# Designing an antibody Fv against the SARM1 SAM domain

Target, the SAM domain of the human NAD(+) hydrolase SARM1: WKEAEVQTWLQQIGFSKYCESFREQQVDGDLLLRLTEEELQTDLGMKSGITRKRFFRELTELKTF

Starting Fv, numbered sequentially along each chain: VH: QVQLVQSGAEVKKPGASVKVSCKAFGYTFTSSYLHWVRQAPGQGLEWVGWINPKSGETNYAQKFQGRVTMTRDTSISTAYMELSRLRSDDTAVYYCARLDLDLDDETGGDYWGQGTMVTVSS VL: DIQMTQSPSSVSASVGDRVTIACRASQSISDYFNWYQQRPGKAPQLLIYAASFLQSGVPSRFSGSGSGTDFTLTINSLQPEDFATYYCQQHKYNIVTFGGGTKLEIK

The predicted pose of the binder on its target:
């Protein structure tokens, strides 16, 4: 995936508020798959642990396609 | 403090249009989506759609596709919802709301406008 | 689109009772699910988020459970101020749907 596909996916799963931070960090499909919980919190602004758990669950569901 | 202030009550005839405004105070207007939710008298809550004030992107509930238009003016921190071809069953209180669906804001919670009554009667 | 079926539509109960309200989604929404309380003449207020977490300031007599399609709100030891209408809400896929509401009447 390119950055544009990552942006579309974030919108589809209801994570539109993080689109700008992901764009600023130039998150593409390869980086998306390697993001850690610490990077989500500190670099991408996902301050809520529940939000991060939802993010990884959505990412796992994406990988099964 | 976060506050959403809506325009006053409207009385319309069937077939007309209505445009409701929602002015935001106490936060960066472009930082959060704004939702519109309506409630007919004695009835439940019905989501109309959202607007992203930064981009202007919208998403409408299927029921309102083709009849609703959501816009905003970032220079005055104001969102608008226009509903066309009004019918009597569009009579409702229309709320704008900043919904914290991700709960990532440590100050937390939803912020709702006071509501705008729109009455459609022949 | 996702439909939320809420039951019962109304319930009458006494102070001190335990009340349970159910909500079913037409497809799995995981835990993208909230409960709202609306008192007469007021805007709705978020009560429970992510199916089971209490919003700040909500009394511990409220609890939520469920995941996927079936969700439950429970009020233990009902109090007079709990007279209100309760709405379930889903927000998966950046689309919001409310349930039809449950009006709680207290004797």
């Amino acid at each position: 995936w390119k950055e544009a596909e990552v942006q579309t996916w974030l919108q589809q799963i209801g994570f539109s508020k993080y689109c700008e931070s992901f764009r600023e960090q130039q998150v593409d499909g390869d980086l998306l798959l390697r993001l850690t919980e610490e990077e989500l919190q500190t670099d991408l602004g996902m301050k809520s642990g529940i939000t991060r758990k939802r993010f990884f669950r959505e990412l796992t569901e994406l990988k099964t396609f | 403090q976060v506050q959403l202030v809506q325009s006053g009550a409207e009385v319309k005839k069937p077939g007309a249009s209505v445009k409701v405004s929602c002015k935001a105070f106490g936060y960066t207007f472009t930082s959060s989506y704004l939702h519109w939710v309506r409630q007919a008298p004695g009835q439940g809550l019905e989501w109309v759609g959202w607007i992203n004030p930064k981009s202007g992107e919208t998403n409408y509930a299927q029921k309102f596709q083709g009849r609703v238009t959501m816009t905003r003016d970032t220079s005055i921190s104001t969102a608008y919802m226009e509903l066309s071809r009004l019918r009597s069953d569009d009579t409702a209180v229309y709320y704008c709301a900043r919904l914290d669906l991700d709960l990532d804001d440590e100050t937390g919670g939803d912020y709702w406008g006071q509501g705008t009554m729109v009455t459609v009667s022949s | 689109d996702i439909q939320m079926t809420q039951s019962p539509s109304s319930v009458s109960a006494s102070v001190g009772d335990r009340v349970t309200i159910a909500c079913r989604a037409s497809q799995s929404i995981s835990d993208y699910f909230n409960w709202y309380q609306q008192r007469p003449g007021k805007a709705p207020q978020l009560l429970i988020y992510a199916a089971s977490f209490l919003q700040s300031g909500v009394p511990s007599r409220f609890s939520g459970s469920g995941s996927g399609t079936d969700f439950t709100l429970t009020i233990n030891s009902l109090q007079p101020e709990d007279f209100a209408t309760y709405y379930c809400q889903q927000h998966k896929y950046n689309i919001v749907t409310f349930g039809g509401g449950t009006k709680l009447e207290i004797k």

Every structure and binding outcome here is a computational prediction, not a measurement.

## The heavy-chain loops and their light-chain partners

Trial 1. Will heavy Asp102 to Ile, heavy Asp105 to Glu and light Tyr32 to Gln weaken predicted binding?

Result: No, the variant fares as poorly as the start. Neither has a reliable modelled position on the target, and the start remains the running best.

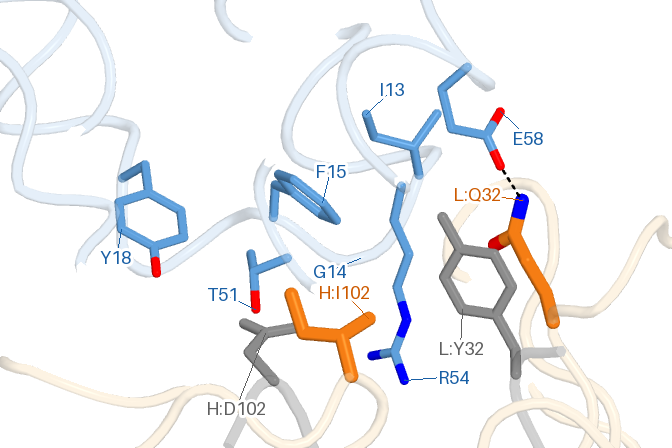
Heavy Asp102 to Ile and light Tyr32 to Gln near target Phe15, Tyr18 and Arg54, with old side chains gray, new ones orange and target residues blue. In every panel, a dashed line is a polar contact in that particular model; the text counts only contacts that most of the models share.

Trial 2. Is heavy Asp102 to Gly with light His91 to Gln worth synthesizing for tighter expected binding?

Result: Probably not; the prediction is equally poor. There is still no dependable interface, and both mutations are dropped.

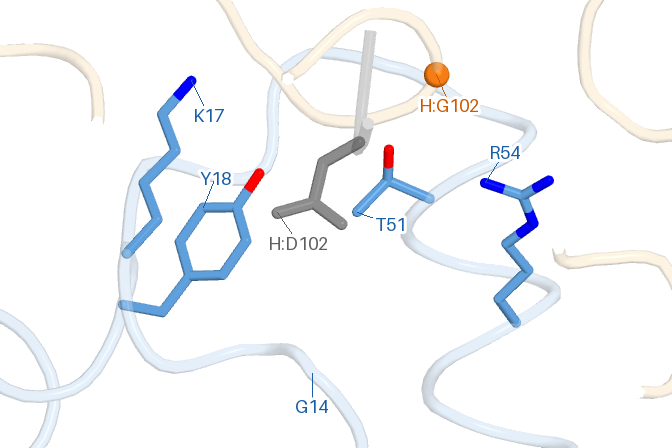
Heavy Asp102 to Gly near target Gly14, Tyr18 and Thr51.

Trial 3. How does heavy Tyr33 to Asn alter recognition?

Result: Predicted recognition is unchanged. Placement remains uncertain, so the start stays the running best.

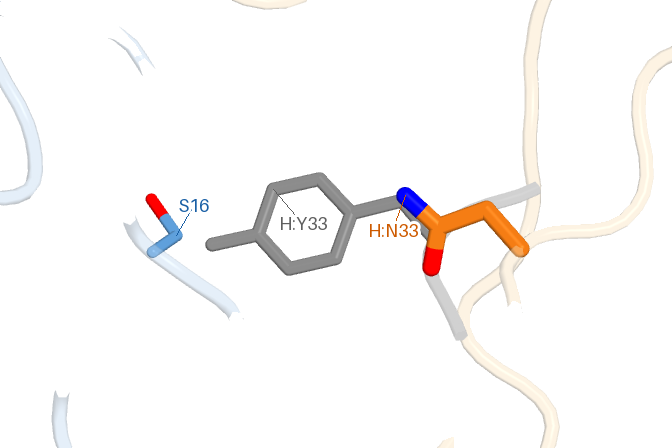
Heavy Tyr33 to Asn near target Ser16.

Trial 4. Is heavy Asp102 to His expected to bind worse?

Result: No, the prediction is far better, and this becomes the running best. From CDR-H3, the histidine hydrogen-bonds to the backbone of target Gly14 and rests against target Phe15, Lys17 and Tyr18, while its own backbone hydrogen-bonds to target Thr51. A ring that both packs and hydrogen-bonds probably suits this partly aromatic site better than a small carboxylate.

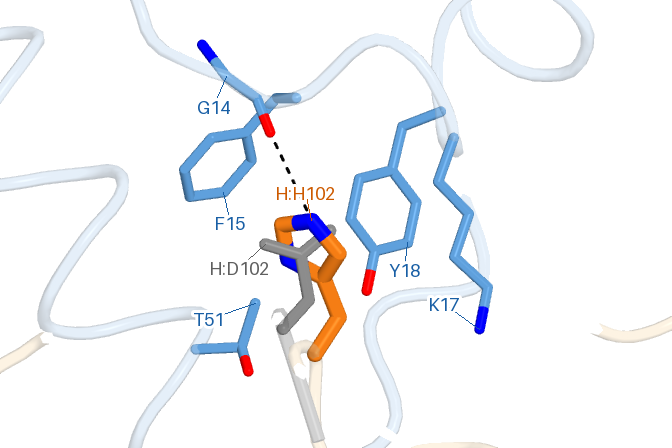
Heavy Asp102 to His among target Gly14, Phe15, Lys17, Tyr18 and Thr51.

## CDR-L3 and CDR-H3

Trial 5. Are light Lys92 to Arg and light Tyr93 to Phe worth making?

Result: Likely yes; predicted binding improves, and both carry forward. Light Lys92 forms a salt bridge with target Glu58, whereas arginine's broader charged group also reaches target Glu61. Light Tyr93 lies against target Ile13, while phenylalanine only grazes target Gln12, Ile13 and Gly14.

Elsewhere, light Asp31 and the backbone of heavy Leu101 gain contact with target Arg54, and light Tyr32 gains a hydrogen bond to target Glu58. Better charge pairing may help, but neither mutation is tested alone.

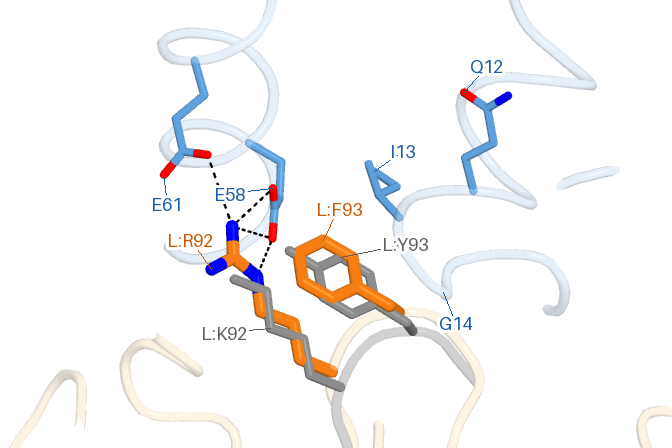
Light Lys92 to Arg and Tyr93 to Phe near target Ile13, Glu58 and Glu61.

Trial 6. What does heavy His102 to Asp do to recognition?

Result: Predicted recognition becomes far worse, and histidine stays. Without its contacts around target Gly14 and Tyr18, the Fv has no reliable placement, even with the CDR-L3 mutations present.

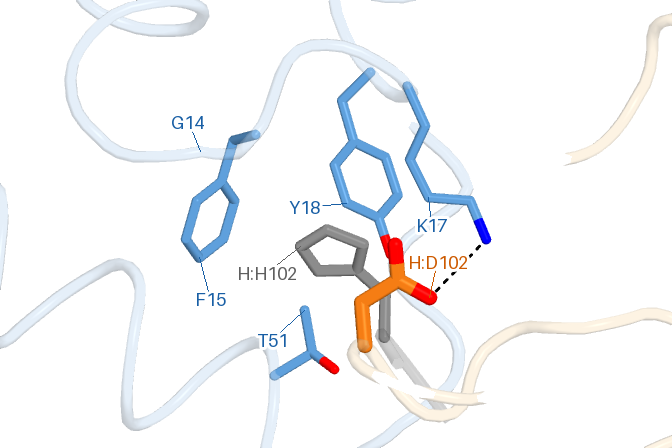
Heavy His102 to Asp near target Gly14, Phe15 and Tyr18.

## CDR-L1 and the surrounding loops

Trial 7. Will heavy Ser55 to Asn, light Ser30 to Asp and light Phe53 to Tyr weaken modelled binding?

Result: No, it is predicted to improve, and all three join the running best. Light Ser30 hydrogen-bonds to target Arg57; aspartate instead packs against that arginine and forms a salt bridge. Either ring at light 53 rests on target Ile50, and neither residue at heavy 55 makes lasting target contact. The salt bridge is a plausible contributor, though its effect is not isolated.

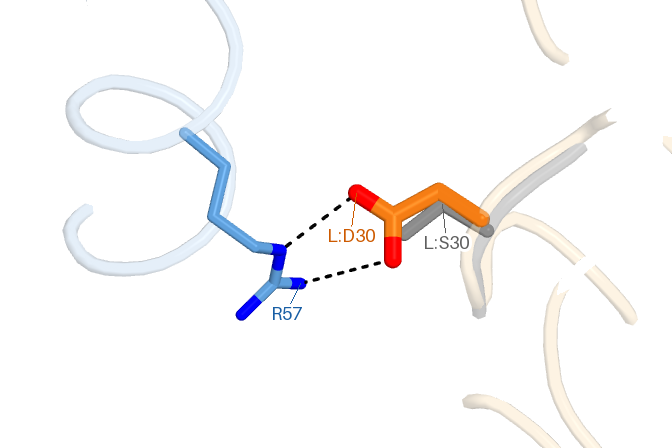
Light Ser30 to Asp beside target Arg57.

Trial 8. Does the combination of heavy Tyr33 to Ile, heavy His102 to Asp and light Asn94 to Asp merit synthesis?

Result: No, it is predicted to bind far worse and is discarded. In the running best, heavy Tyr33 packs against target Lys17 and hydrogen-bonds to its backbone, while light Asn94 touches target Gly14. The variant cannot be placed reliably. Replacing heavy His102 with Asp does that alone in trial 6, so the other mutations cannot be judged.

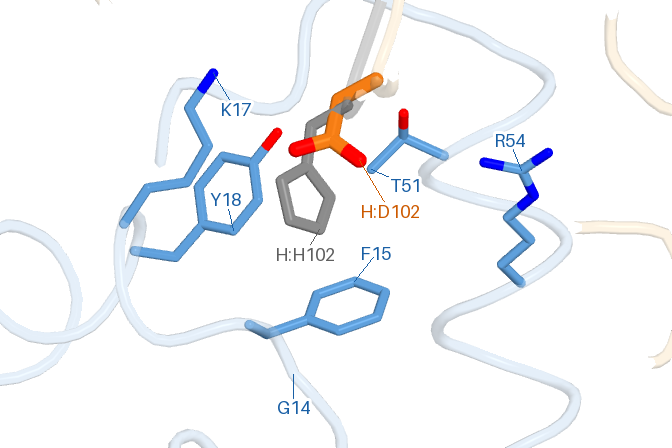
Heavy His102 to Asp near target Phe15, Tyr18 and Arg54.

Trial 9. How do light Asp30 to Gly and light Tyr32 to Asn affect recognition?

Result: It worsens greatly in the prediction, and neither is kept. Glycine removes the charge that pairs with target Arg57. Asparagine replaces a tyrosine that lies against target Phe15 and Arg54 and hydrogen-bonds to target Glu58. Either loss could explain why the complex becomes uncertain.

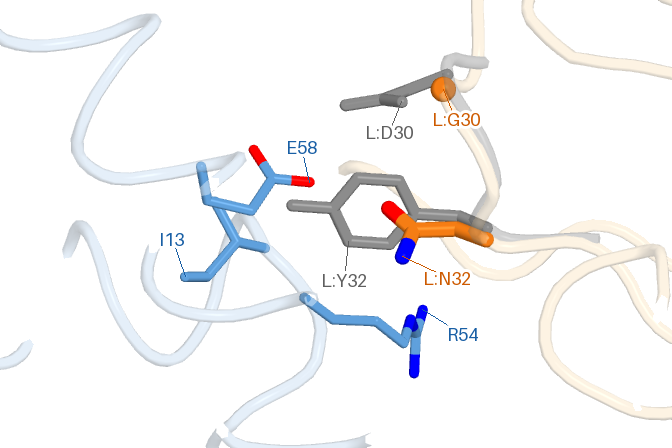
Light Asp30 to Gly and Tyr32 to Asn near target Ile13, Arg54 and Glu58, with the old binder overlaid on the new pose.

Trial 10. Is heavy His102 to Gln with light Arg92 to Tyr expected to bind worse?

Result: Yes, the prediction is far worse, and the running best stands. Glutamine can hydrogen-bond but lacks histidine's ring, and tyrosine cannot form salt bridges with target Glu58 and Glu61. No trustworthy interface remains, and either mutation may be responsible.

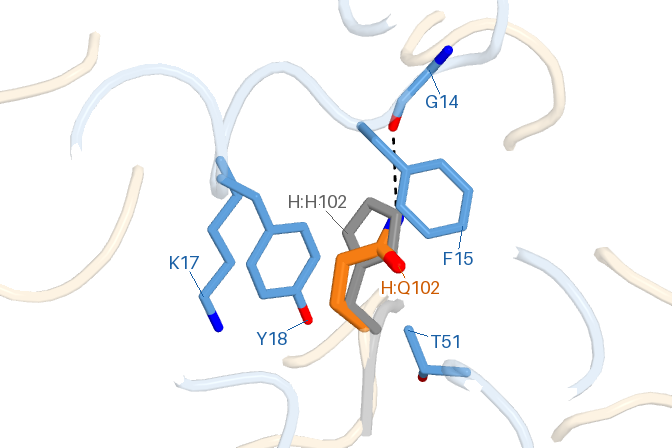
Heavy His102 to Gln near target Gly14, Phe15 and Tyr18.

Trial 11. Are heavy Asp104 to Tyr, light Tyr32 to His and light Phe93 to Thr worth making together?

Result: No, predicted binding is far worse, and all are dropped. Before mutation, heavy Asp104 forms a salt bridge with target Lys17, hydrogen-bonds to target Tyr18 and touches target Lys47. Light Tyr32 spans target Phe15, Arg54 and Glu58, while light Phe93 makes only glancing contact. Afterwards the Fv has no clear placement, perhaps through losing the acid or shortening the aromatic side chain at light 32.

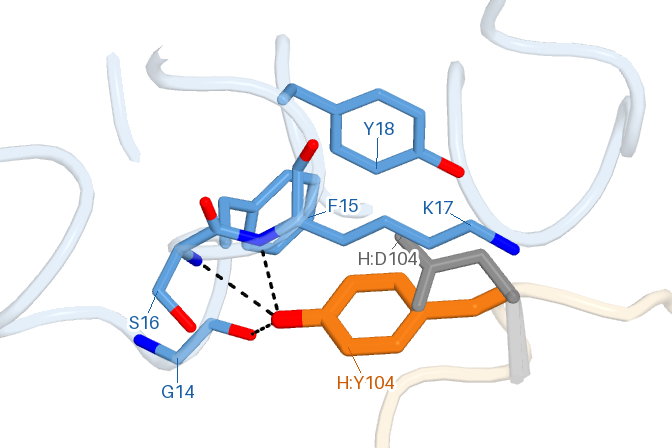
Heavy Asp104 to Tyr near target Lys17 and Tyr18, with the old binder overlaid on the new pose.

Trial 12. How does light Asp31 to Trp change recognition?

Result: Predicted recognition worsens sharply, so aspartate stays. It forms salt bridges with target Arg54 and Arg57, and also meets Arg54 through packing and a backbone hydrogen bond. Tryptophan leaves no dependable complex, plausibly because it removes the charge and adds bulk.

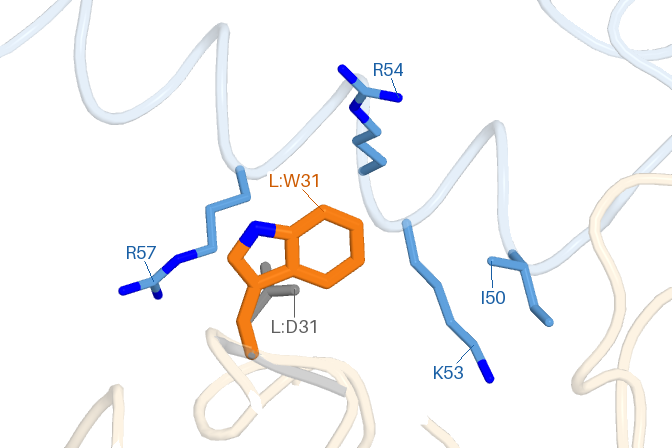
Light Asp31 to Trp near target Ile50, Arg54 and Arg57, with the old binder overlaid on the new pose.

## CDR-L3 with CDR-L1 and CDR-H1

Trial 13. Will light Asp31 to Tyr and light Asn94 to Gln weaken predicted binding?

Result: Yes, the prediction is worse, and neither carries forward. Tyrosine keeps the backbone hydrogen bond to target Arg54 but loses aspartate's packing and salt bridges. Glutamine extends beyond target Gly14 to touch target Gln11 and hydrogen-bond to target Ser16.

CDR-H3 gains some packing, but heavy Asp104 loses its salt bridge to target Lys17, and light Tyr32 its hydrogen bond to target Glu58. The lost charge pairs may outweigh the gains.

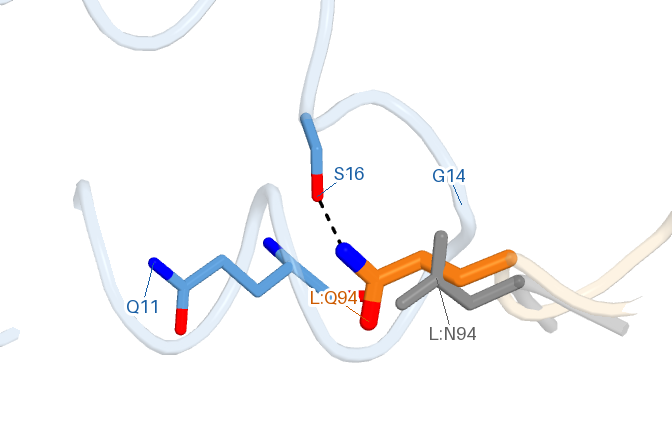
Light Asn94 to Gln near target Gln11, Gly14 and Ser16.

Trial 14. Is heavy Ser32 to His with light Asn94 to Gly worth synthesizing?

Result: Likely yes; predicted binding is far better, making this the running best. Neither residue at heavy 32 holds a target contact. Light Asn94 packs against target Gly14, whereas glycine only brushes target Ile13 and Gly14.

Elsewhere, heavy His102 gains packing with target Thr51, and heavy Asp104 gains packing with target Tyr18 and a hydrogen bond to the backbone of target Lys47. Heavy Asp105 loses its salt bridge to target Lys17. CDR-H3 may sit more snugly, but the mutated residues' own contacts do not explain the gain.

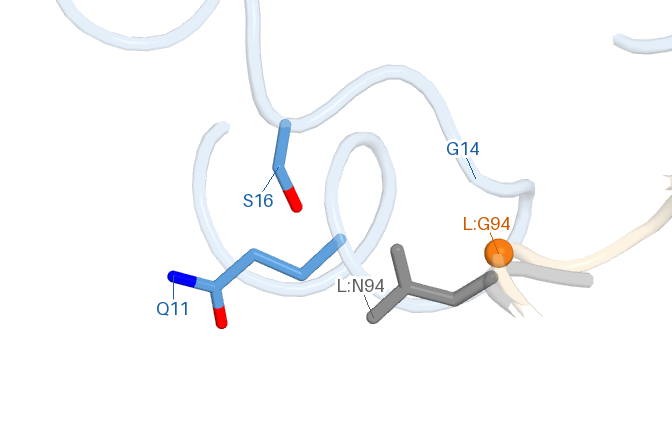
Light Asn94 to Gly near target Gln11, Gly14 and Ser16.

## The whole interface

The overall best comes from trial 14 and is predicted to bind far better than the start, with a confidently modelled interface. It carries heavy Ser32 to His, Ser55 to Asn and Asp102 to His, plus light Ser30 to Asp, Phe53 to Tyr, Lys92 to Arg, Tyr93 to Phe and Asn94 to Gly.

Its sequence: VH: QVQLVQSGAEVKKPGASVKVSCKAFGYTFTSHYLHWVRQAPGQGLEWVGWINPKNGETNYAQKFQGRVTMTRDTSISTAYMELSRLRSDDTAVYYCARLDLHLDDETGGDYWGQGTMVTVSS VL: DIQMTQSPSSVSASVGDRVTIACRASQSIDDYFNWYQQRPGKAPQLLIYAASYLQSGVPSRFSGSGSGTDFTLTINSLQPEDFATYYCQQHRFGIVTFGGGTKLEIK

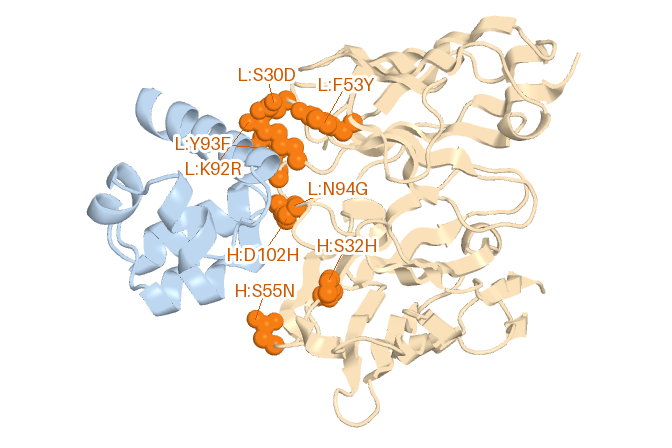
The final complex, with the target pale blue, the binder pale orange and side chains that differ from the start as orange spheres.

The predictions most clearly favor histidine at heavy 102, packing and hydrogen-bonding among target Gly14, Phe15, Lys17 and Tyr18. Around it they favor complementary charges: aspartates at light 30 and 31 facing target Arg57 and Arg54, arginine at light 92 for target Glu58 and Glu61, and aspartate at heavy 104 for target Lys17. Heavy Lys54, never varied, pairs with target Glu20.

Aromatic side chains supply packing in the favored design: light Tyr32 on target Phe15 and Arg54, light Tyr53 on target Ile50, and heavy Tyr33 and Trp50 on target Ser16. Glycine at light 94 is favored alongside heavy His32, though neither is tested separately.

The predictions argue most directly against aspartate at heavy 102 and tryptophan at light 31. More tentatively, since those mutations come in groups, they disfavor replacing light Tyr32 or removing the charges at light 30, light 92 and heavy 104.